Side-chain swaps in a minibinder against PsbP

We started with a three-helix, 68-residue minibinder that rested its third helix against the target, a PsbP protein. Every structure and outcome here came from computer prediction, with nothing measured at the bench.

The target sequence: MNILKEKHKKTSCLFALAAGAMLLLSACQTRTQPDYLKAESSSPANETSIQTETSSSAIAQSLPQINSYSNKVIKFNYPADWTSEENPGEDISYVNFFDSKSGSDPVFWYSRGEAWLTDFNRTEEDYKALLSESYLDVVITDLTKTTIDGNEAIKLVFLYKANDVEYTMTQYETIVGPVSFQFNCTCKSDLSNDYESILNSIISSIEFTG

The starting binder: SVADLVNEMIKLVKRLWKEGYSEDEIRKIFREEIKRIMGDEEDYRRQQGMIFSILSFALEDLLSKRKR

Co-folded model of the target and the binder:
Amino acid sequence: MNILKEKHKKTSCLFALAAGAMLLLSACQTRTQPDYLKAESSSPANETSIQTETSSSAIAQSLPQINSYSNKVIKFNYPADWTSEENPGEDISYVNFFDSKSGSDPVFWYSRGEAWLTDFNRTEEDYKALLSESYLDVVITDLTKTTIDGNEAIKLVFLYKANDVEYTMTQYETIVGPVSFQFNCTCKSDLSNDYESILNSIISSIEFTG
Amino acid sequence: SVADLVNEMIKLVKRLWKEGYSEDEIRKIFREEIKRIMGDEEDYRRQQGMIFSILSFALEDLLSKRKR
């Protein structure tokens, strides 16, 4: 097993790298962001909901239950009782949103990268192969073309399992100039109808402002 | 945090390519490391849908920039 001995030497280097990564993971905190995305995340998460109890019967009829997210390149609406977290990065930046009803798990997030990351010609077989490298028990249930703010987009829906629970992921990908945007919503599959309506409202409200 | 995990996995990929690992080797090491982390940390297991989505996107971006 000479190949195995060669892998042990490389694995020794990997162990050092992995140990470093594991130390950072044990911290489990939320601060390490570059400044440029922080400045773009001036949108306060759902603070508008604090004042709604004054005259609920009349005011509830006239006030929308939405909040707005905005940065230098995108804006969209989301449920007022969700919270958000900015995650700026040099290579990949993403923002995630939490519904209090989903516990501490993110329900919706978006990320951006180089435009070539999105391939409008991928088949269901391509997606199943790619997703199966990470996700367990992948089943593609929808792959359709659509639009987001006038840009060509792909909608992908797939099932996966985690901790013996089935989840439904809905993913949109679009290209805006040199940038690929990916929007994701996941939930337990028995809640997918509830979150589908919310996700459709979010996606319909997207405006690319870059 | 998930942000720290994402950043450390990106650093891992960049270090492996500087050390001369092939794309296939980097993909394998990346998957093995994520799998190990998911086995050890309940908070990451709960968020694996997001983590896999973001990290798969990041990995493809990094590898394609290197290889063309």

Along that helix, the binder's Met50, Ser53 and Ile54 gathered around target Trp109, while Phe57 lay among target residues including Ile92, Leu117 and Gln182. The first helix met target Asp91 and Tyr94, and the second reached Glu133. Each round was built on and compared with the baseline, the best design so far.

1. For p.Met50Phe with p.Glu60Asn, the model expected binding to rise, and the pair entered the baseline. Phe50 kept methionine's contacts with target Asn96, Pro106 and Trp109 and added Tyr94, whereas Asn60 only grazed target Leu117. A ring plausibly suited those aromatic neighbours, though the pose shifted and neither swap was tested alone.

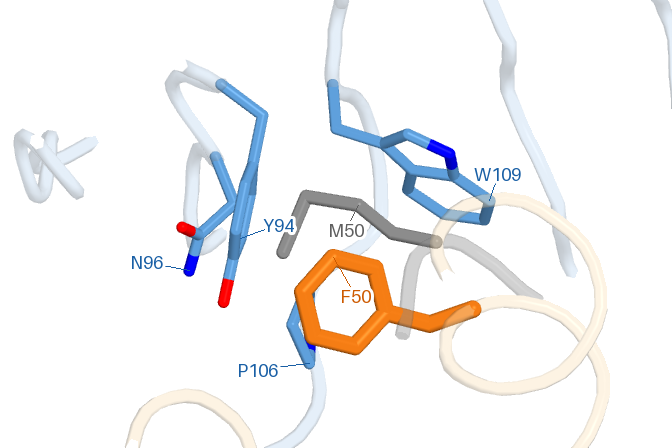
The p.Met50Phe swap, old side chain gray and new one orange, with target Tyr94, Asn96, Pro106 and Trp109 in blue. The close-ups each come from a single predicted structure, whose polar contacts are dashed; the description keeps to bonds found in a majority of the models.

2. From what the model said, p.Gln48Lys with p.Asn60Gly likely diminished binding greatly, so the baseline stayed. Gln48 had rested against target Ala162; lysine merely brushed Ser134 and Tyr135. Position 60 made little contact either way, but a flexible glycine may have destabilized the third helix.

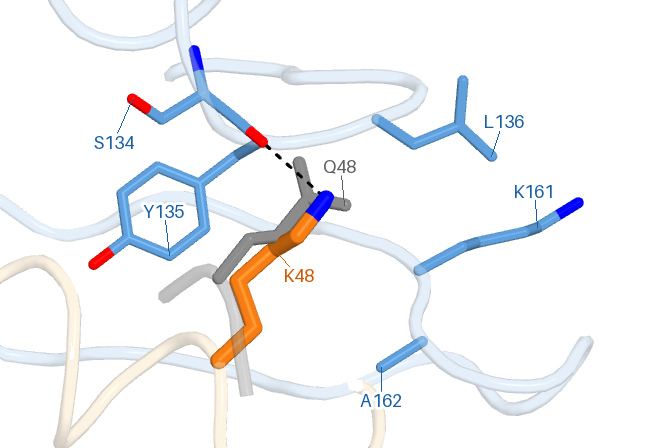
The p.Gln48Lys swap with target Ser134, Tyr135 and Ala162.

3. The p.Leu5Gln and p.Phe57Ala variant was predicted to be strongly affinity-reducing and was dropped. Leu5 had no lasting target contact, but Phe57 had nestled against target Ser111, Arg112, Gly113, Leu117 and Gln182. The variant could not be placed reliably, perhaps because alanine left the ring's space empty.

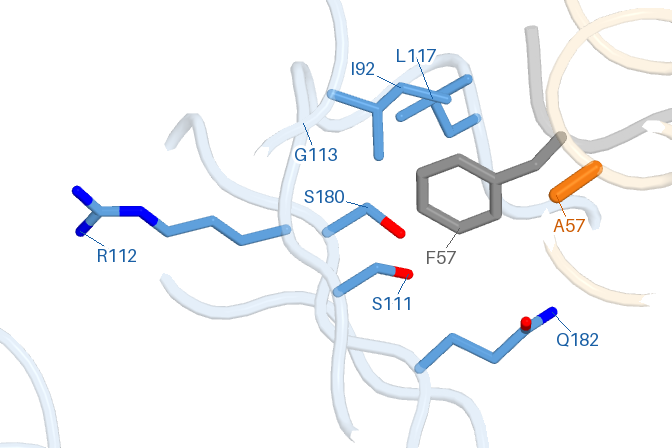
The p.Phe57Ala swap with target Ser111, Arg112, Leu117 and Gln182.

4. For p.Leu12Glu with p.Gly49Trp, the model expected binding to fall sharply, and neither was kept. No trustworthy pose emerged. Gly49's backbone had hydrogen-bonded to target Tyr135, an approach possibly too close for tryptophan. Leu12 lacked a steady target partner, although a charge there could have disturbed the binder's fold.

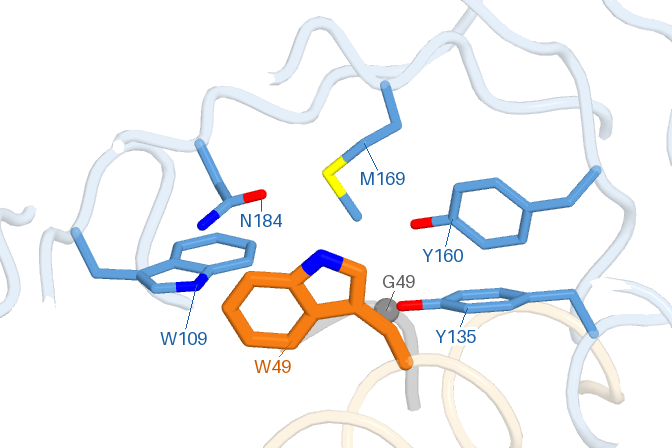
The p.Gly49Trp variant laid onto the earlier pose, with target Trp109, Tyr135 and Tyr160.

5. According to the model, p.Arg45Asn with p.Leu62Asn likely weakened binding greatly, and the baseline stood. Asn45 gained a hydrogen bond to target Asn163, but Asn62 lost leucine's contact with Asp91. In the shifted pose, binder Ile54, Ala58 and Asp61 also lost packing against target Trp109, Ile92 and Leu117, respectively. Those losses may have outweighed the new polar contacts.

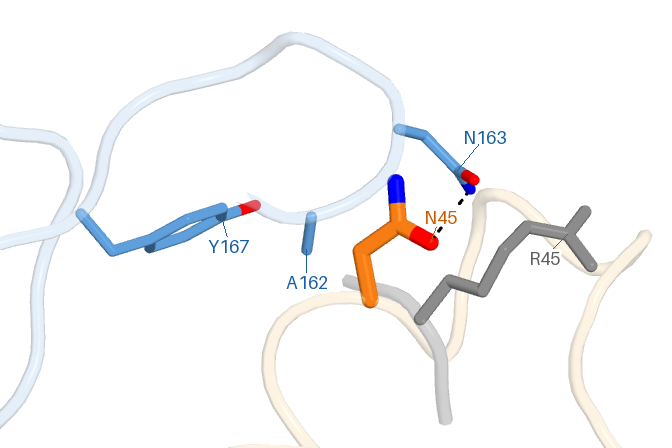
The p.Arg45Asn swap, old binder laid onto the new pose, with target Ala162, Asn163 and Tyr167.

6. The p.Leu5Tyr and p.Leu12Phe variant was computed to be strongly affinity-reducing and was discarded. Neither first-helix leucine had steadily touched the target, so lost contacts offered no explanation. The variant had no dependable pose; two bulky rings might have upset the packing between the binder's helices.

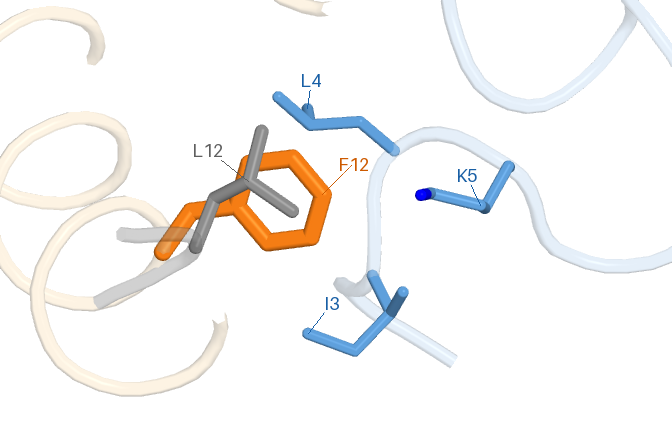
The p.Leu12Phe variant laid onto the earlier pose, with target Ile3, Leu4 and Lys5.

7. For p.Ile54Phe with p.Arg68Met, the model expected binding to fall steeply, leaving the baseline unchanged. Ile54 had fitted against target Tyr94 and Trp109, and the terminal Arg68 against Trp116. A ring at 54 may have crowded the interface, but with two swaps and no reliable pose, that remained a guess.

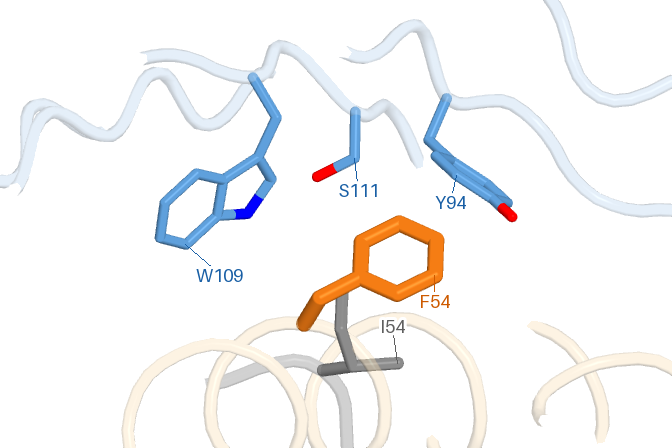
The p.Ile54Phe swap with target Tyr94, Trp109 and Ser111.

8. From what the model said, p.Met38Ile with p.Phe52Ile likely enhanced binding, and both were carried forward. Ile52 lay against target Ser134 and Tyr135 as phenylalanine had, while position 38, on the second helix, still had no steady target contact. Binder Gln47 gained a hydrogen bond to target Asp105. The helices may have settled more comfortably, though neither swap could be credited alone.

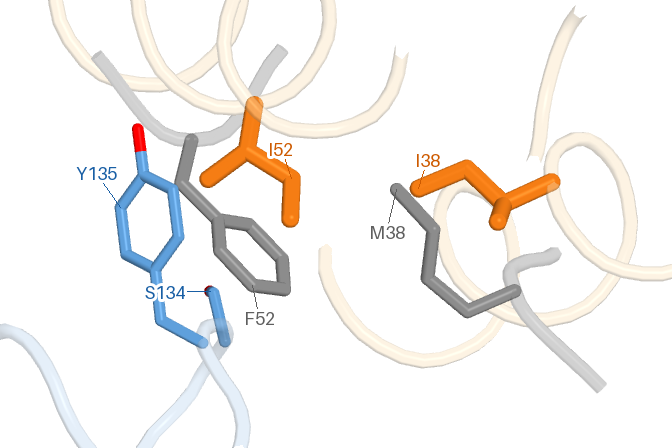
The p.Phe52Ile and p.Met38Ile swaps with target Ser134 and Tyr135.

9. The p.Asp4His and p.Gln48Trp variant was predicted to be affinity-reducing and was set aside. Position 4 engaged nothing steadily on the target. Trp48 kept target Ala162, added Ser134 and Tyr135, and hydrogen-bonded to Ser134's backbone. These richer contacts did not explain the decline.

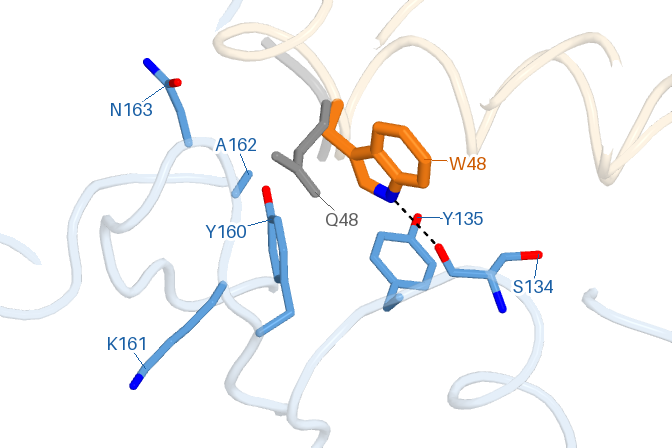
The p.Gln48Trp swap with target Ser134, Tyr135 and Ala162.

10. For p.Arg31Glu with p.Glu41Arg, the model expected binding to hold roughly level, so the baseline remained. On the second helix, position 31 traded a salt bridge with target Glu133 for a hydrogen bond to Ser134, possibly an even exchange. Loop position 41 had no consistent target contact before or after.

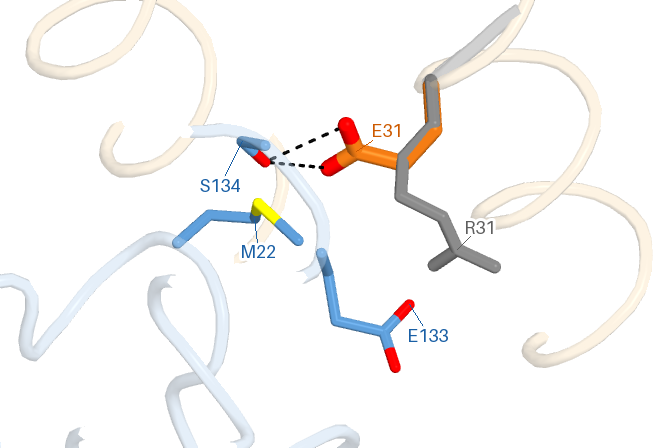
The p.Arg31Glu swap, old binder laid onto the new pose, with target Glu133 and Ser134.

11. By the model's account, p.Leu12Met with p.Lys65Arg likely had little effect on binding, and neither was adopted. Arg65 preserved lysine's hydrogen bond to the backbone of target Asp91 and added a salt bridge to that residue, but gave up packing against Glu114. Met12 found no steady target partner; being flexible and hydrophobic, it probably replaced leucine adequately within the fold.

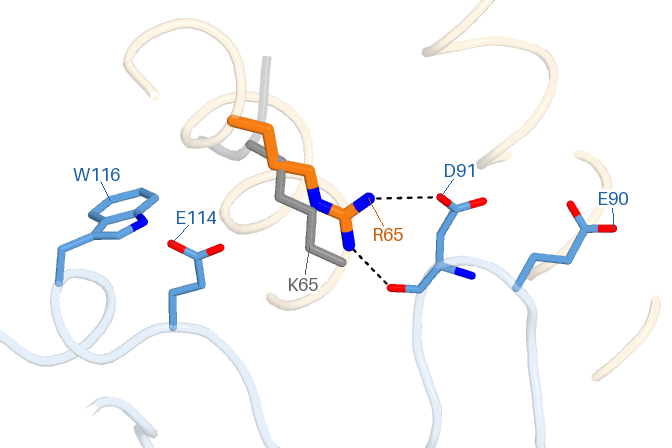
The p.Lys65Arg swap with target Asp91 and Glu114.

12. The p.Glu33Ile and p.Phe50Trp variant was modelled as affinity-reducing and was left behind. Ile33, on the second helix, picked up target Leu17. Trp50 hydrogen-bonded to target Asn96 but lost the Tyr94 contact that phenylalanine had brought. The larger ring may have fitted less well, although the second swap clouded that reading.

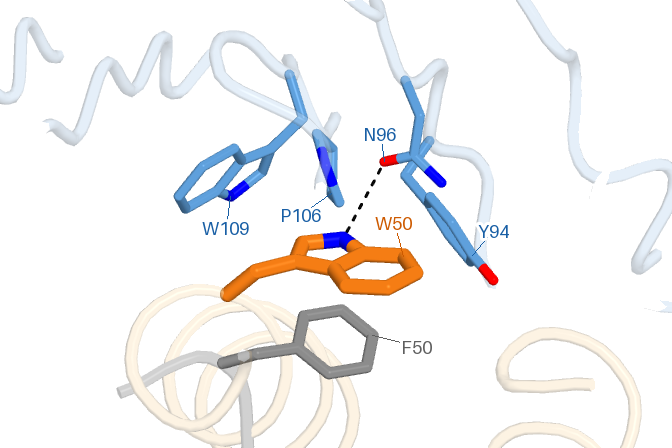
The p.Phe50Trp swap with target Tyr94, Asn96, Pro106 and Trp109.

13. For p.Ala3Pro, p.Leu59Tyr and p.Asp61Ile together, the model expected binding to rise, and all three joined the baseline. Asp61 had touched target Leu117 and hydrogen-bonded to Glu114's backbone; isoleucine lost that bond but packed against Ile92, Gly113 and Leu117. Position 3 still only skimmed the target, and position 59 still lacked steady contact. Binder Asn60 settled onto target Leu117 as binder Ser64 left Trp116. A nonpolar side chain at 61 plausibly suited this hydrophobic patch, though its contribution was not isolated.

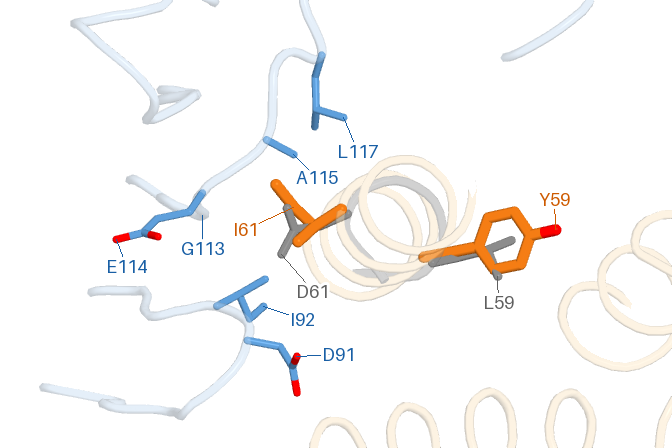
The p.Asp61Ile and p.Leu59Tyr swaps with target Ile92, Gly113 and Leu117.

14. From what the model said, p.Arg36Lys with p.Leu62Pro likely diminished binding greatly, so both were dropped. Lys36, on the second helix, only grazed target Ser12. Pro62 lost leucine's contact with target Asp91, as asparagine had earlier, which suggested that this packing mattered. Lacking a backbone amide hydrogen, proline may also have distorted the third helix.

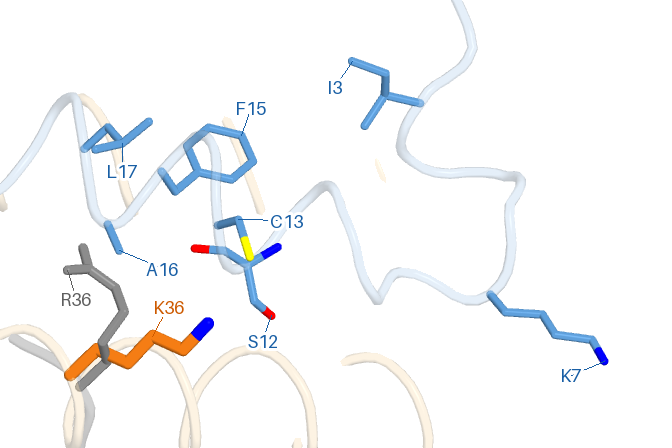
The p.Arg36Lys swap with target Ser12, Phe15 and Leu17.

15. The p.Asp43Glu, p.Ile54Leu and p.Ser56Glu variant was predicted to be roughly affinity-neutral and was not retained. Leu54 kept isoleucine's contacts with target Tyr94 and Trp109, consistent with their similar size. Glu56 gained a hydrogen bond to target Ser134, perhaps offset by binder Phe50 losing Tyr94. Position 43 remained without a steady target partner.

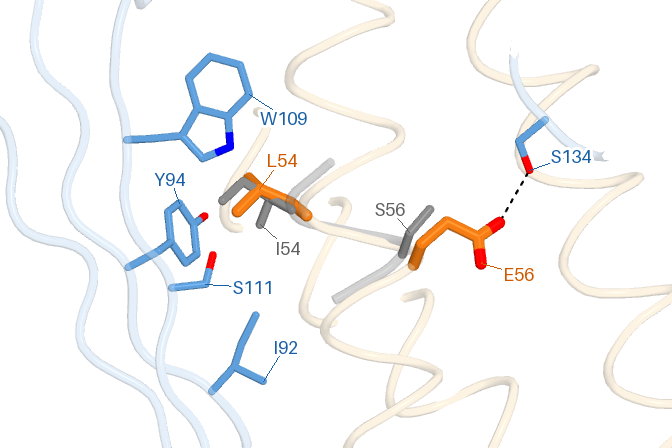
The p.Ile54Leu and p.Ser56Glu swaps with target Tyr94, Trp109 and Ser134.

The best design was the baseline from round 13, predicted to bind far better than the start, with a confidently modelled interface. It carried p.Ala3Pro, p.Met38Ile, p.Met50Phe, p.Phe52Ile, p.Leu59Tyr, p.Glu60Asn and p.Asp61Ile.

Its sequence: SVPDLVNEMIKLVKRLWKEGYSEDEIRKIFREEIKRIIGDEEDYRRQQGFIISILSFAYNILLSKRKR

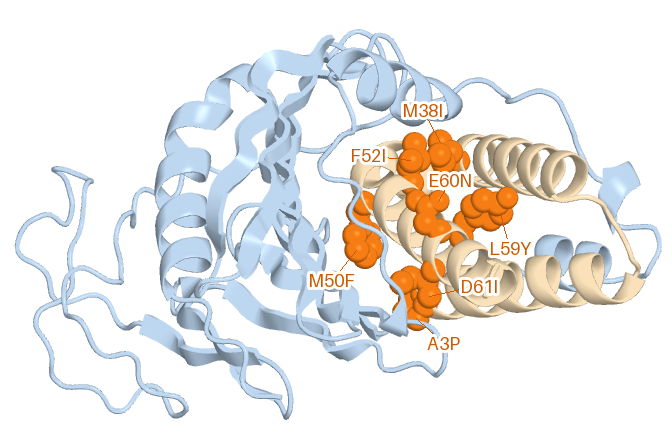
The whole final complex, target pale blue and binder pale orange, with side chains that differ from the start as orange spheres.

So what did this target want? The predictions favored a closely fitted, largely hydrophobic face on the binder's third helix. That meant phenylalanine at 50 and isoleucine or leucine at 54 against target Tyr94 and Trp109, isoleucine at 52 beside Tyr135, and phenylalanine at 57 with isoleucine at 61 against Ile92 and Leu117. The favored designs kept tiny Gly49 by target Tyr135 and Leu62 by target Asp91. Around that face, the best design had salt bridges from binder Lys14 and Lys65 to target Asp91, Arg27 and Arg31 to Glu133, and Arg46 to Asp105.

The predictions disfavored variants with larger rings at 49, 50 or 54, alanine at 57, lysine or tryptophan at 48, glycine at 60, or asparagine or proline at 62, as well as those with polar or aromatic replacements for Leu5 and Leu12. Because swaps always came in groups, each of these preferences remained an inference. Overall, preserving the helices and their snug packing appeared to count for more than adding hydrogen bonds.